# Designing a minibinder for an Immunity protein 45 domain-containing protein

The target is an Immunity protein 45 domain-containing protein from Comamonadaceae.

Target sequence: MSTKEPAIGGVKASWSPLSSWPSTLIYRGTVFRCLKAVWPYENVVDFMVVVDHESPCGFAFIVTTGYKAGHILVKLPVDARAPNAQALSTDWIIANWAYWIYPECPVECVRVIENYPSEVQIEDAALSAPRGLQMK

Starting binder sequence: MERIILNQPDVTIEVGKYIVKSSKSSVKVRHKKKKEWITIPYGDGITPVVYEANGVIVVLLYDEELEEYVAYYHINSKNDLREADNFDQ

All structures and binding changes here are computed from modelled interfaces, not measured.

## Ala53Gly/Asn76Lys/Phe87Tyr

Q: With the starting binder as the parent sequence, what does Ala53Gly/Asn76Lys/Phe87Tyr do?

A: Predicted binding is much weaker, and no reliable complex emerges. In the parent, Ala53 rests against target Pro103, Asn76 against target Tyr99, and Phe87 against target Val63, Lys68 and Leu73. The edits remove a methyl group, add a charge and add a hydroxyl at these contacts, and any could be responsible.

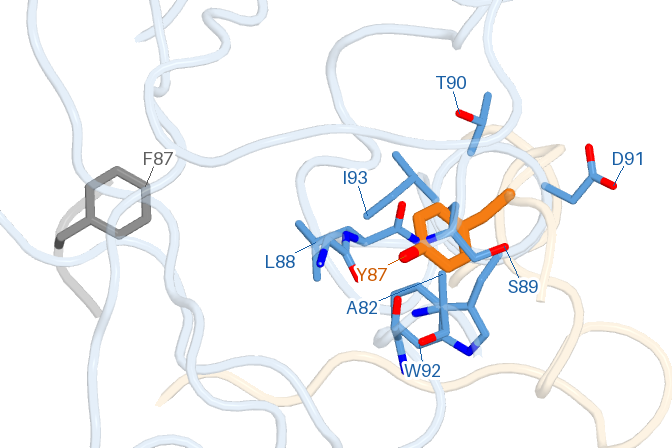
Phe87Tyr with target Leu88, Trp92 and Ile93, showing the old side chain in gray, the new in orange and target residues in blue. Only one of the repeated predictions is pictured each time, with dashes for its possible hydrogen bonds; the text follows the consensus of the predictions, so the two can differ.

## Met1Glu/Asn76Phe

Q: How does Met1Glu/Asn76Phe fare?

A: It is expected to be a far weaker binder, with no dependable placement. The parent's Met1 lies against target Glu104, so a glutamate there may be repelled. Phenylalanine may also be too bulky for Asn76's place beside target Tyr99.

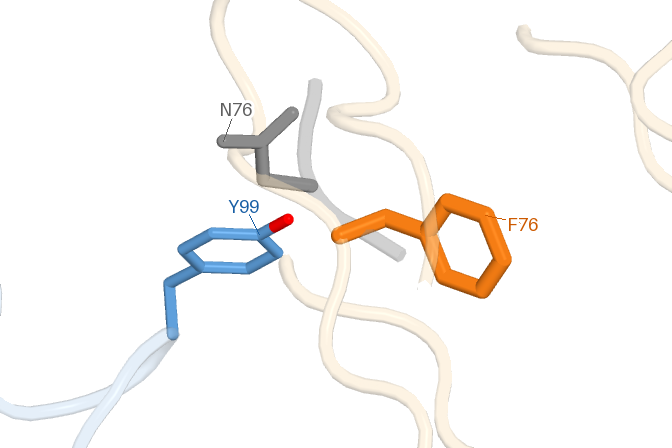
Asn76Phe with target Tyr99.

## Ile75Lys/Asp80Glu

Q: What follows from Ile75Lys/Asp80Glu?

A: Computed binding goes down sharply, leaving the complex uncertain. The parent's Asp80 contacts target Tyr99, which Ile75 only grazes. Lengthening an acid is conservative, whereas charging a hydrophobic strand position might disturb the binder's own fold.

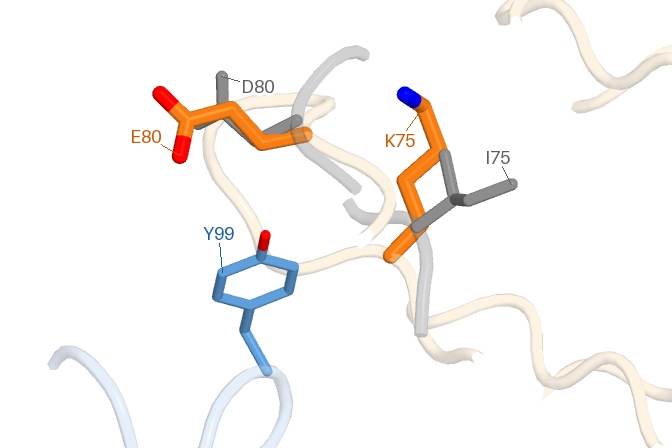
Ile75Lys/Asp80Glu with target Tyr99.

## Asn54Ser/Asp80Glu/Asp85Ala

Q: What is the effect of Asn54Ser/Asp80Glu/Asp85Ala?

A: It is predicted to be beneficial and becomes the parent sequence. Ser54, in a loop, keeps the hydrogen bond to the backbone of target Pro103 and packs against that proline instead of Pro106. Glu80 adds a backbone hydrogen bond to target Tyr99. Ala85 settles against target Leu73, which Asp85 only brushed; a methyl group plausibly suits leucine better than a charge does. No single edit can be credited, but Glu80's presence here points to Ile75Lys in the previous variant's loss.

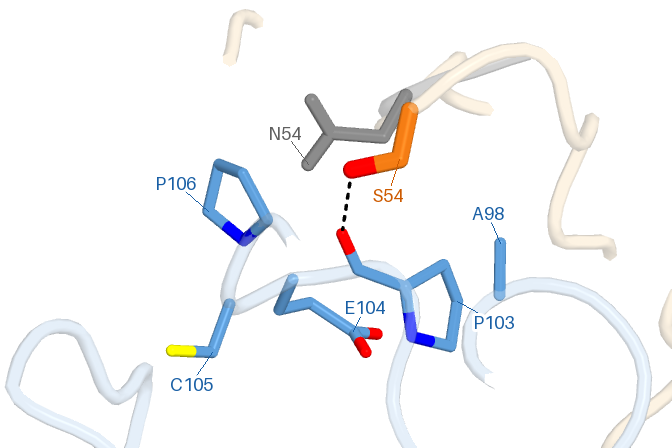
Asn54Ser with target Pro103 and Pro106.

## Arg82Tyr/Ala85Arg

Q: What happens with Arg82Tyr/Ala85Arg?

A: The pair is predicted to be highly damaging, and no trustworthy arrangement is found. The parent's Arg82, on a strand, lies against target Tyr99 and Trp100, bonding to Tyr99 through its own backbone and also to the backbone of Trp100. A rigid tyrosine may not reproduce that fit, while Arg85 brings bulk and charge toward target Leu73.

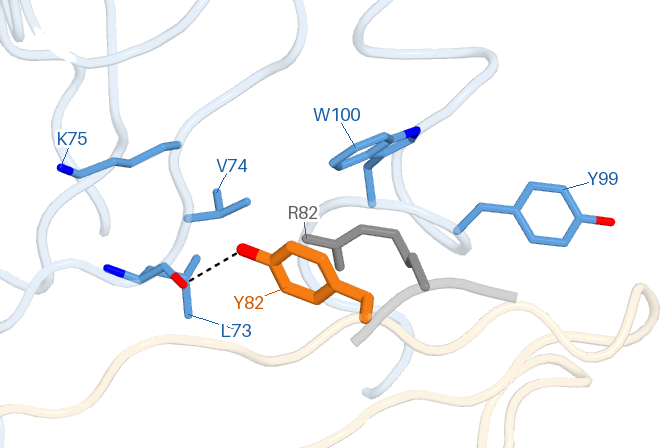
Arg82Tyr with target Tyr99 and Trp100.

## Tyr51Ala/Ala53Met/Arg82Tyr

Q: How does Tyr51Ala/Ala53Met/Arg82Tyr compare with the parent?

A: Predicted binding is far weaker, with no credible docking. Alanine lacks both the ring and the hydroxyl with which Tyr51 can pack against and hydrogen-bond to target Glu104. Methionine may crowd target Pro103, and Arg82's contacts with target Tyr99 and Trp100 are again at risk.

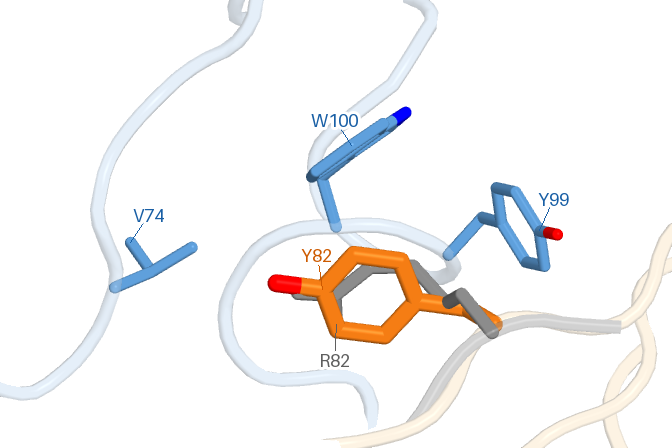
Arg82Tyr with target Val74, Tyr99 and Trp100.

## Tyr51Asn/Asp88Gln

Q: What does Tyr51Asn/Asp88Gln change?

A: Computed binding goes down. Asn51 still hydrogen-bonds to target Glu104 but loses tyrosine's packing, and residue 88 trades a glancing contact with target Lys68 for one with His71. Binder Arg3 gains a salt bridge to Glu104 and contact with target Val38, and Ala53 reaches Glu104. However, Ser54 stops packing against target Pro103, and Leu81 loses its backbone bond to target Tyr99. The ring at 51 may help seat the binder.

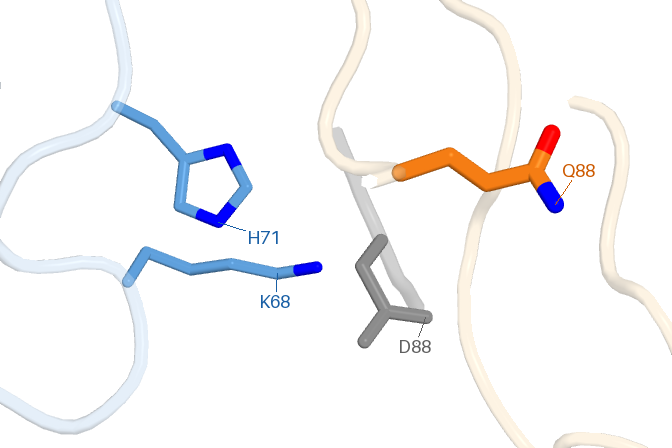
Asp88Gln with target Lys68 and His71.

## Asn76Asp/Arg82Tyr/Phe87Tyr

Q: What comes of Asn76Asp/Arg82Tyr/Phe87Tyr?

A: It is predicted to be strongly deleterious, and its position on the target is unresolved. Asp76 would put a charge beside target Tyr99, and Tyr87 a hydroxyl where Phe87 now meets target Trp39, His71 and Leu73. Arg82Tyr, shared with earlier heavy losses, is also suspect.

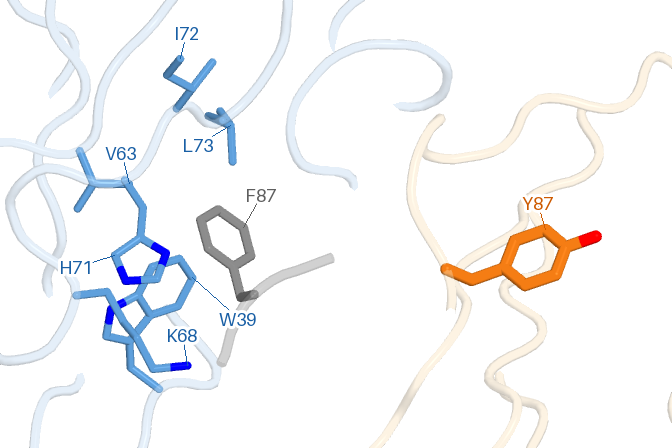
Phe87Tyr with target Trp39, His71 and Leu73.

## Glu80Asp/Gln89Arg

Q: Where does Glu80Asp/Gln89Arg leave the design?

A: It is predicted to be neutral, and the parent sequence stays. Asp80 still touches target Tyr99, though the backbone hydrogen bond disappears. Terminal Gln89 only skims target Pro40 and Lys68, and Arg89 finds no lasting partner. Either acid seems to serve at 80, so the earlier gain probably owes more to Ser54 or Ala85.

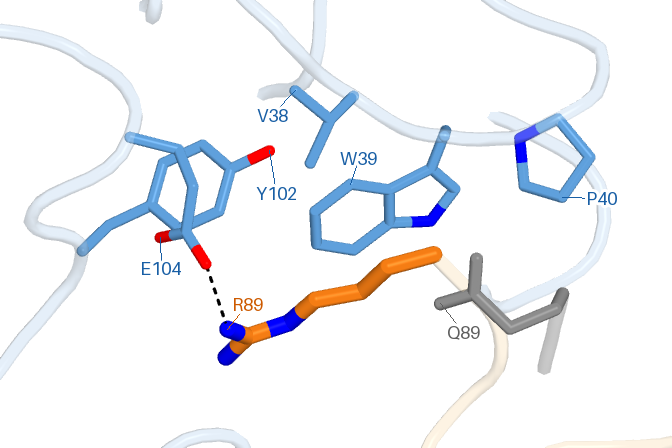
Gln89Arg with target Trp39, Pro40 and Glu104.

## Asn76Trp/Arg82Ile/Asp88Ile

Q: How does the binder respond to Asn76Trp/Arg82Ile/Asp88Ile?

A: Computed binding falls steeply, with no convincing complex. Tryptophan may overfill Asn76's space beside target Tyr99, and isoleucine lacks Arg82's reach and polar tip for engaging target Trp100. Asp88 makes only faint contact with target Lys68, so it seems the less likely cause.

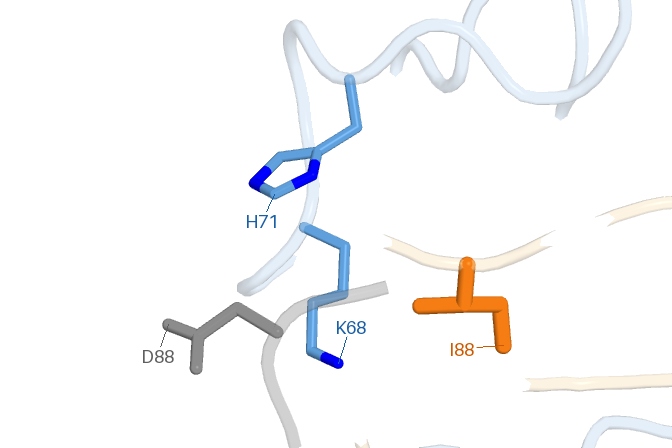
Asp88Ile with target Lys68 and His71.

## Ser54Trp/Glu80Val/Arg82Glu

Q: What is predicted for Ser54Trp/Glu80Val/Arg82Glu?

A: It is expected to be a much weaker binder and cannot be placed reliably. Tryptophan is far larger than the serine nestled against target Pro103. Val80 removes an acid beside target Tyr99, and Glu82 reverses the charge next to target Trp100. Their individual effects cannot be separated.

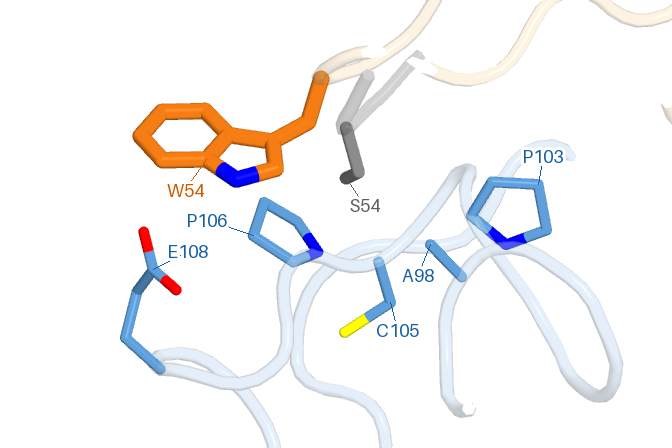
Ser54Trp with target Pro103 and Pro106.

## Tyr72Lys/Phe87Leu

Q: What does Tyr72Lys/Phe87Leu do?

A: Predicted binding is much stronger, and this variant becomes the parent sequence. Tyr72, on a strand, has no steady target contact, whereas Lys72 forms a salt bridge with target Glu104. In a loop, Leu87 keeps phenylalanine's contacts with target Trp39, His71 and Leu73 and adds Lys68. Charge pairing and a better hydrophobic fit may both contribute.

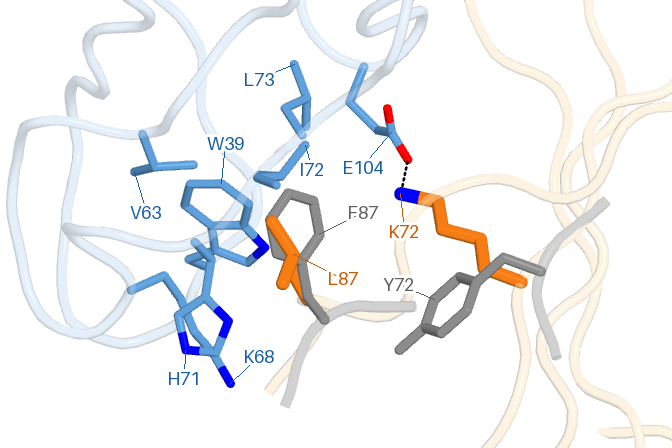
Tyr72Lys/Phe87Leu with target Trp39, Lys68, His71, Leu73 and Glu104.

## Met1Tyr/Tyr51Asn/Val56Met

Q: How does Met1Tyr/Tyr51Asn/Val56Met perform?

A: It is predicted to be severely damaging, and the binding geometry is left in doubt. The parent's Met1 touches target Val38 and Glu104, where a stiff ring may fit poorly. Asn51 again removes the ring beside Glu104, and methionine may be too long for Val56's place against target Ala98, Tyr99 and Pro103.

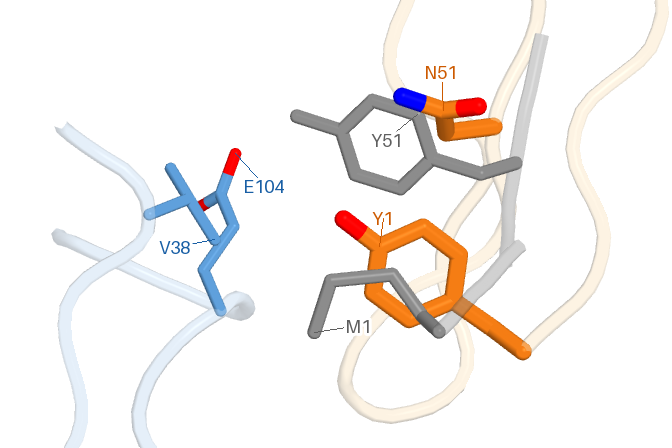
Met1Tyr/Tyr51Asn with target Val38 and Glu104.

## Arg3Leu/Lys72Arg

Q: What difference does Arg3Leu/Lys72Arg make?

A: The pair is predicted to be tolerated, with essentially no change, and is not carried forward. Arg72 preserves the salt bridge to target Glu104, suggesting that either positive side chain will do. Leu3 gives up only Arg3's marginal contact with target Val38.

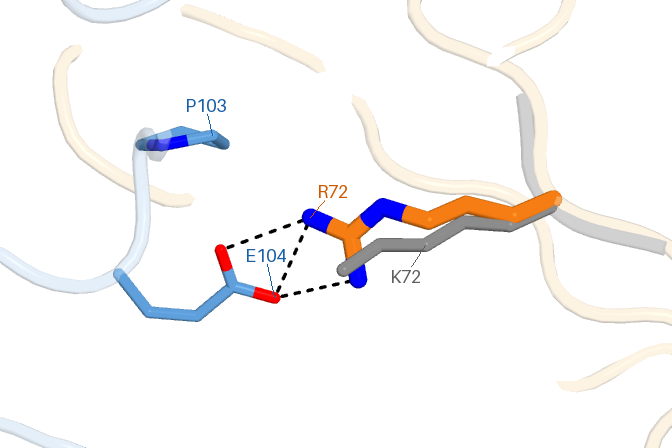
Lys72Arg with target Pro103 and Glu104.

## Val56Glu/Glu80Pro

Q: What results from Val56Glu/Glu80Pro?

A: Computed binding drops heavily, and no dependable complex forms. Glu56 would put a charge into the largely nonpolar patch of target Ala98, Tyr99 and Pro103 that valine covers. Proline lacks a backbone NH and could distort the strand where Glu80 meets Tyr99.

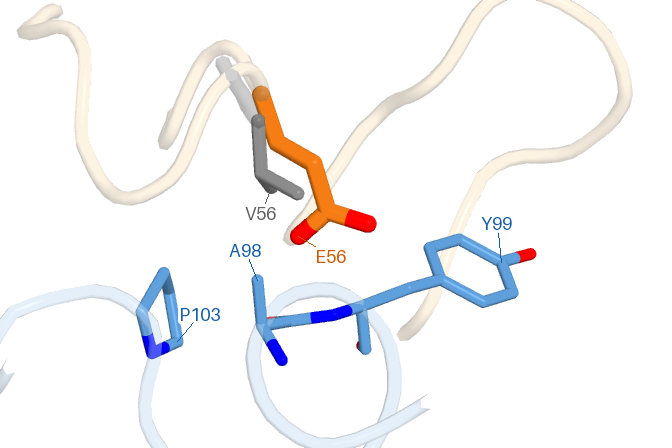
Val56Glu with target Ala98, Tyr99 and Pro103.

## Ala53Met/Val56Leu

Q: How does Ala53Met/Val56Leu turn out?

A: It is expected to be a weaker binder. Met53 keeps alanine's contact with target Pro103 and adds Glu104, while Leu56 touches target Ala98, Tyr99 and Pro103 just as valine does. Binder Met1 loses its contact with Glu104. These contacts hardly explain the decline, though the extra bulk may fit less well.

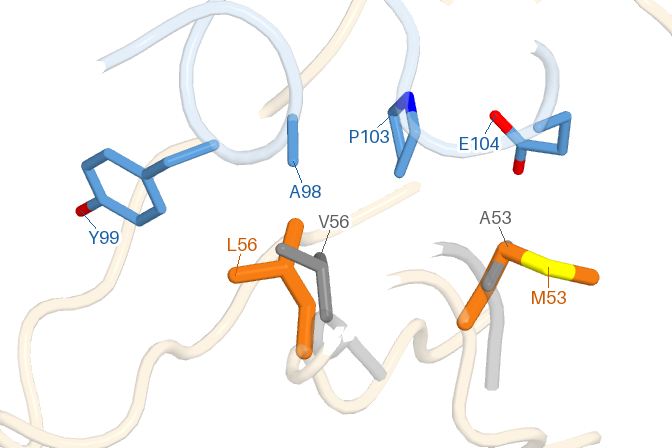
Ala53Met/Val56Leu with target Ala98, Tyr99, Pro103 and Glu104.

## Arg3Thr/Asn76Tyr/Leu87Val

Q: What is the outcome of Arg3Thr/Asn76Tyr/Leu87Val?

A: Predicted binding is far weaker, with no reliable placement. Arg3 scarcely reaches target Val38, so the other edits are likelier causes. Tyrosine displaces the compact Asn76 beside target Tyr99, and valine may be too short to span target Trp39, Lys68, His71 and Leu73.

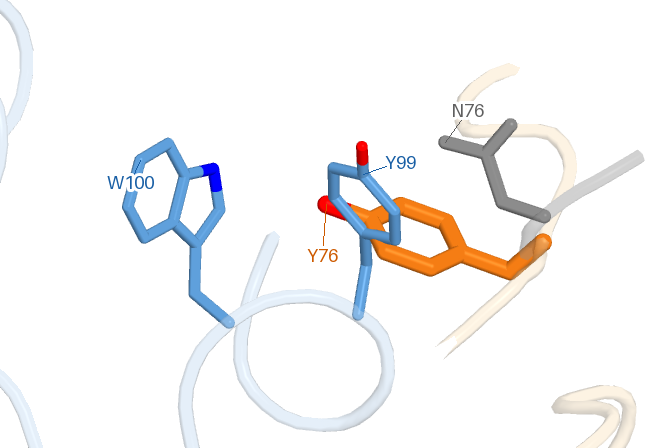
Asn76Tyr with target Tyr99 and Trp100.

## Glu80Met/Ala85Lys/Asp88Glu

Q: What does Glu80Met/Ala85Lys/Asp88Glu bring?

A: It is predicted to be strongly deleterious. Met80 still contacts target Tyr99, and Glu88 forms a salt bridge with target Lys68, whereas Asp88 sits near the like-charged Glu104. But Lys85 only grazes target Leu73, and binder Leu87 loses both Leu73 and His71. Binder Arg82 now bonds to Tyr99's backbone rather than through its own. The lost packing plausibly outweighs the new salt bridge.

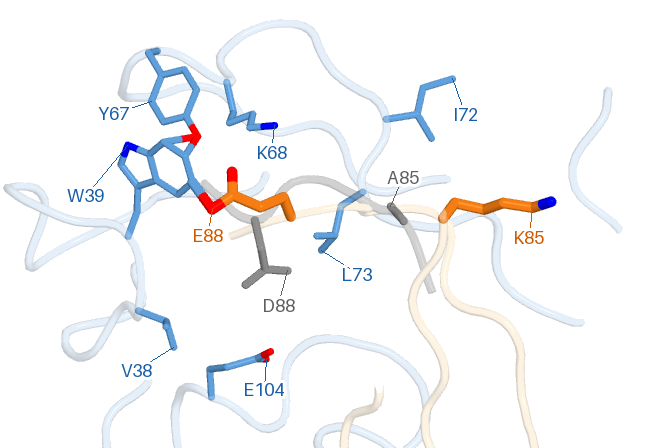
Ala85Lys/Asp88Glu with target Lys68, Leu73 and Glu104.

## The overall best design

The best design carries Asn54Ser/Tyr72Lys/Asp80Glu/Asp85Ala/Phe87Leu. Its predicted binding is much stronger than the starting binder's, and its interface is modelled with confidence.

Final sequence: MERIILNQPDVTIEVGKYIVKSSKSSVKVRHKKKKEWITIPYGDGITPVVYEASGVIVVLLYDEELEEYVAKYHINSKNELREAANLDQ

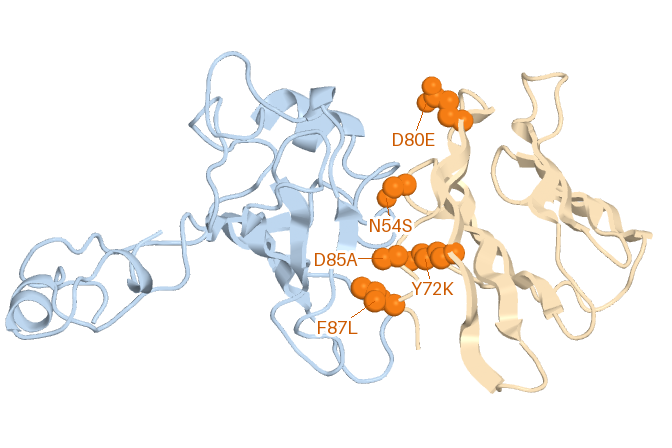
The whole final complex, with the target pale blue, the binder pale orange and side chains that differ from the start as orange spheres.

## What this target wants from a binder

The predictions favor a close fit around target Tyr99, Trp100 and Pro103. On the binder, that means small Ala53 and Ser54, compact hydrophobic Val56, and His74, which hydrogen-bonds to Tyr99's backbone. Asn76, either acid at 80, the backbone of Leu81 and the long, basic Arg82 complete this patch.

At target Glu104, they favor lysine or arginine at binder position 72, with Tyr51 and Met1 packing alongside. Around target Leu73, they favor nonpolar side chains of modest size: alanine at 85 and leucine at 87. Binder positions 3 and 89 appear more forgiving.

The predictions argue against replacing Asn76 or Arg82, losing the ring at 51, enlarging 53 or 56, and putting charge at 56 or 75 or a long basic side chain at 85. Because every variant combines edits, these preferences remain inferences about individual positions.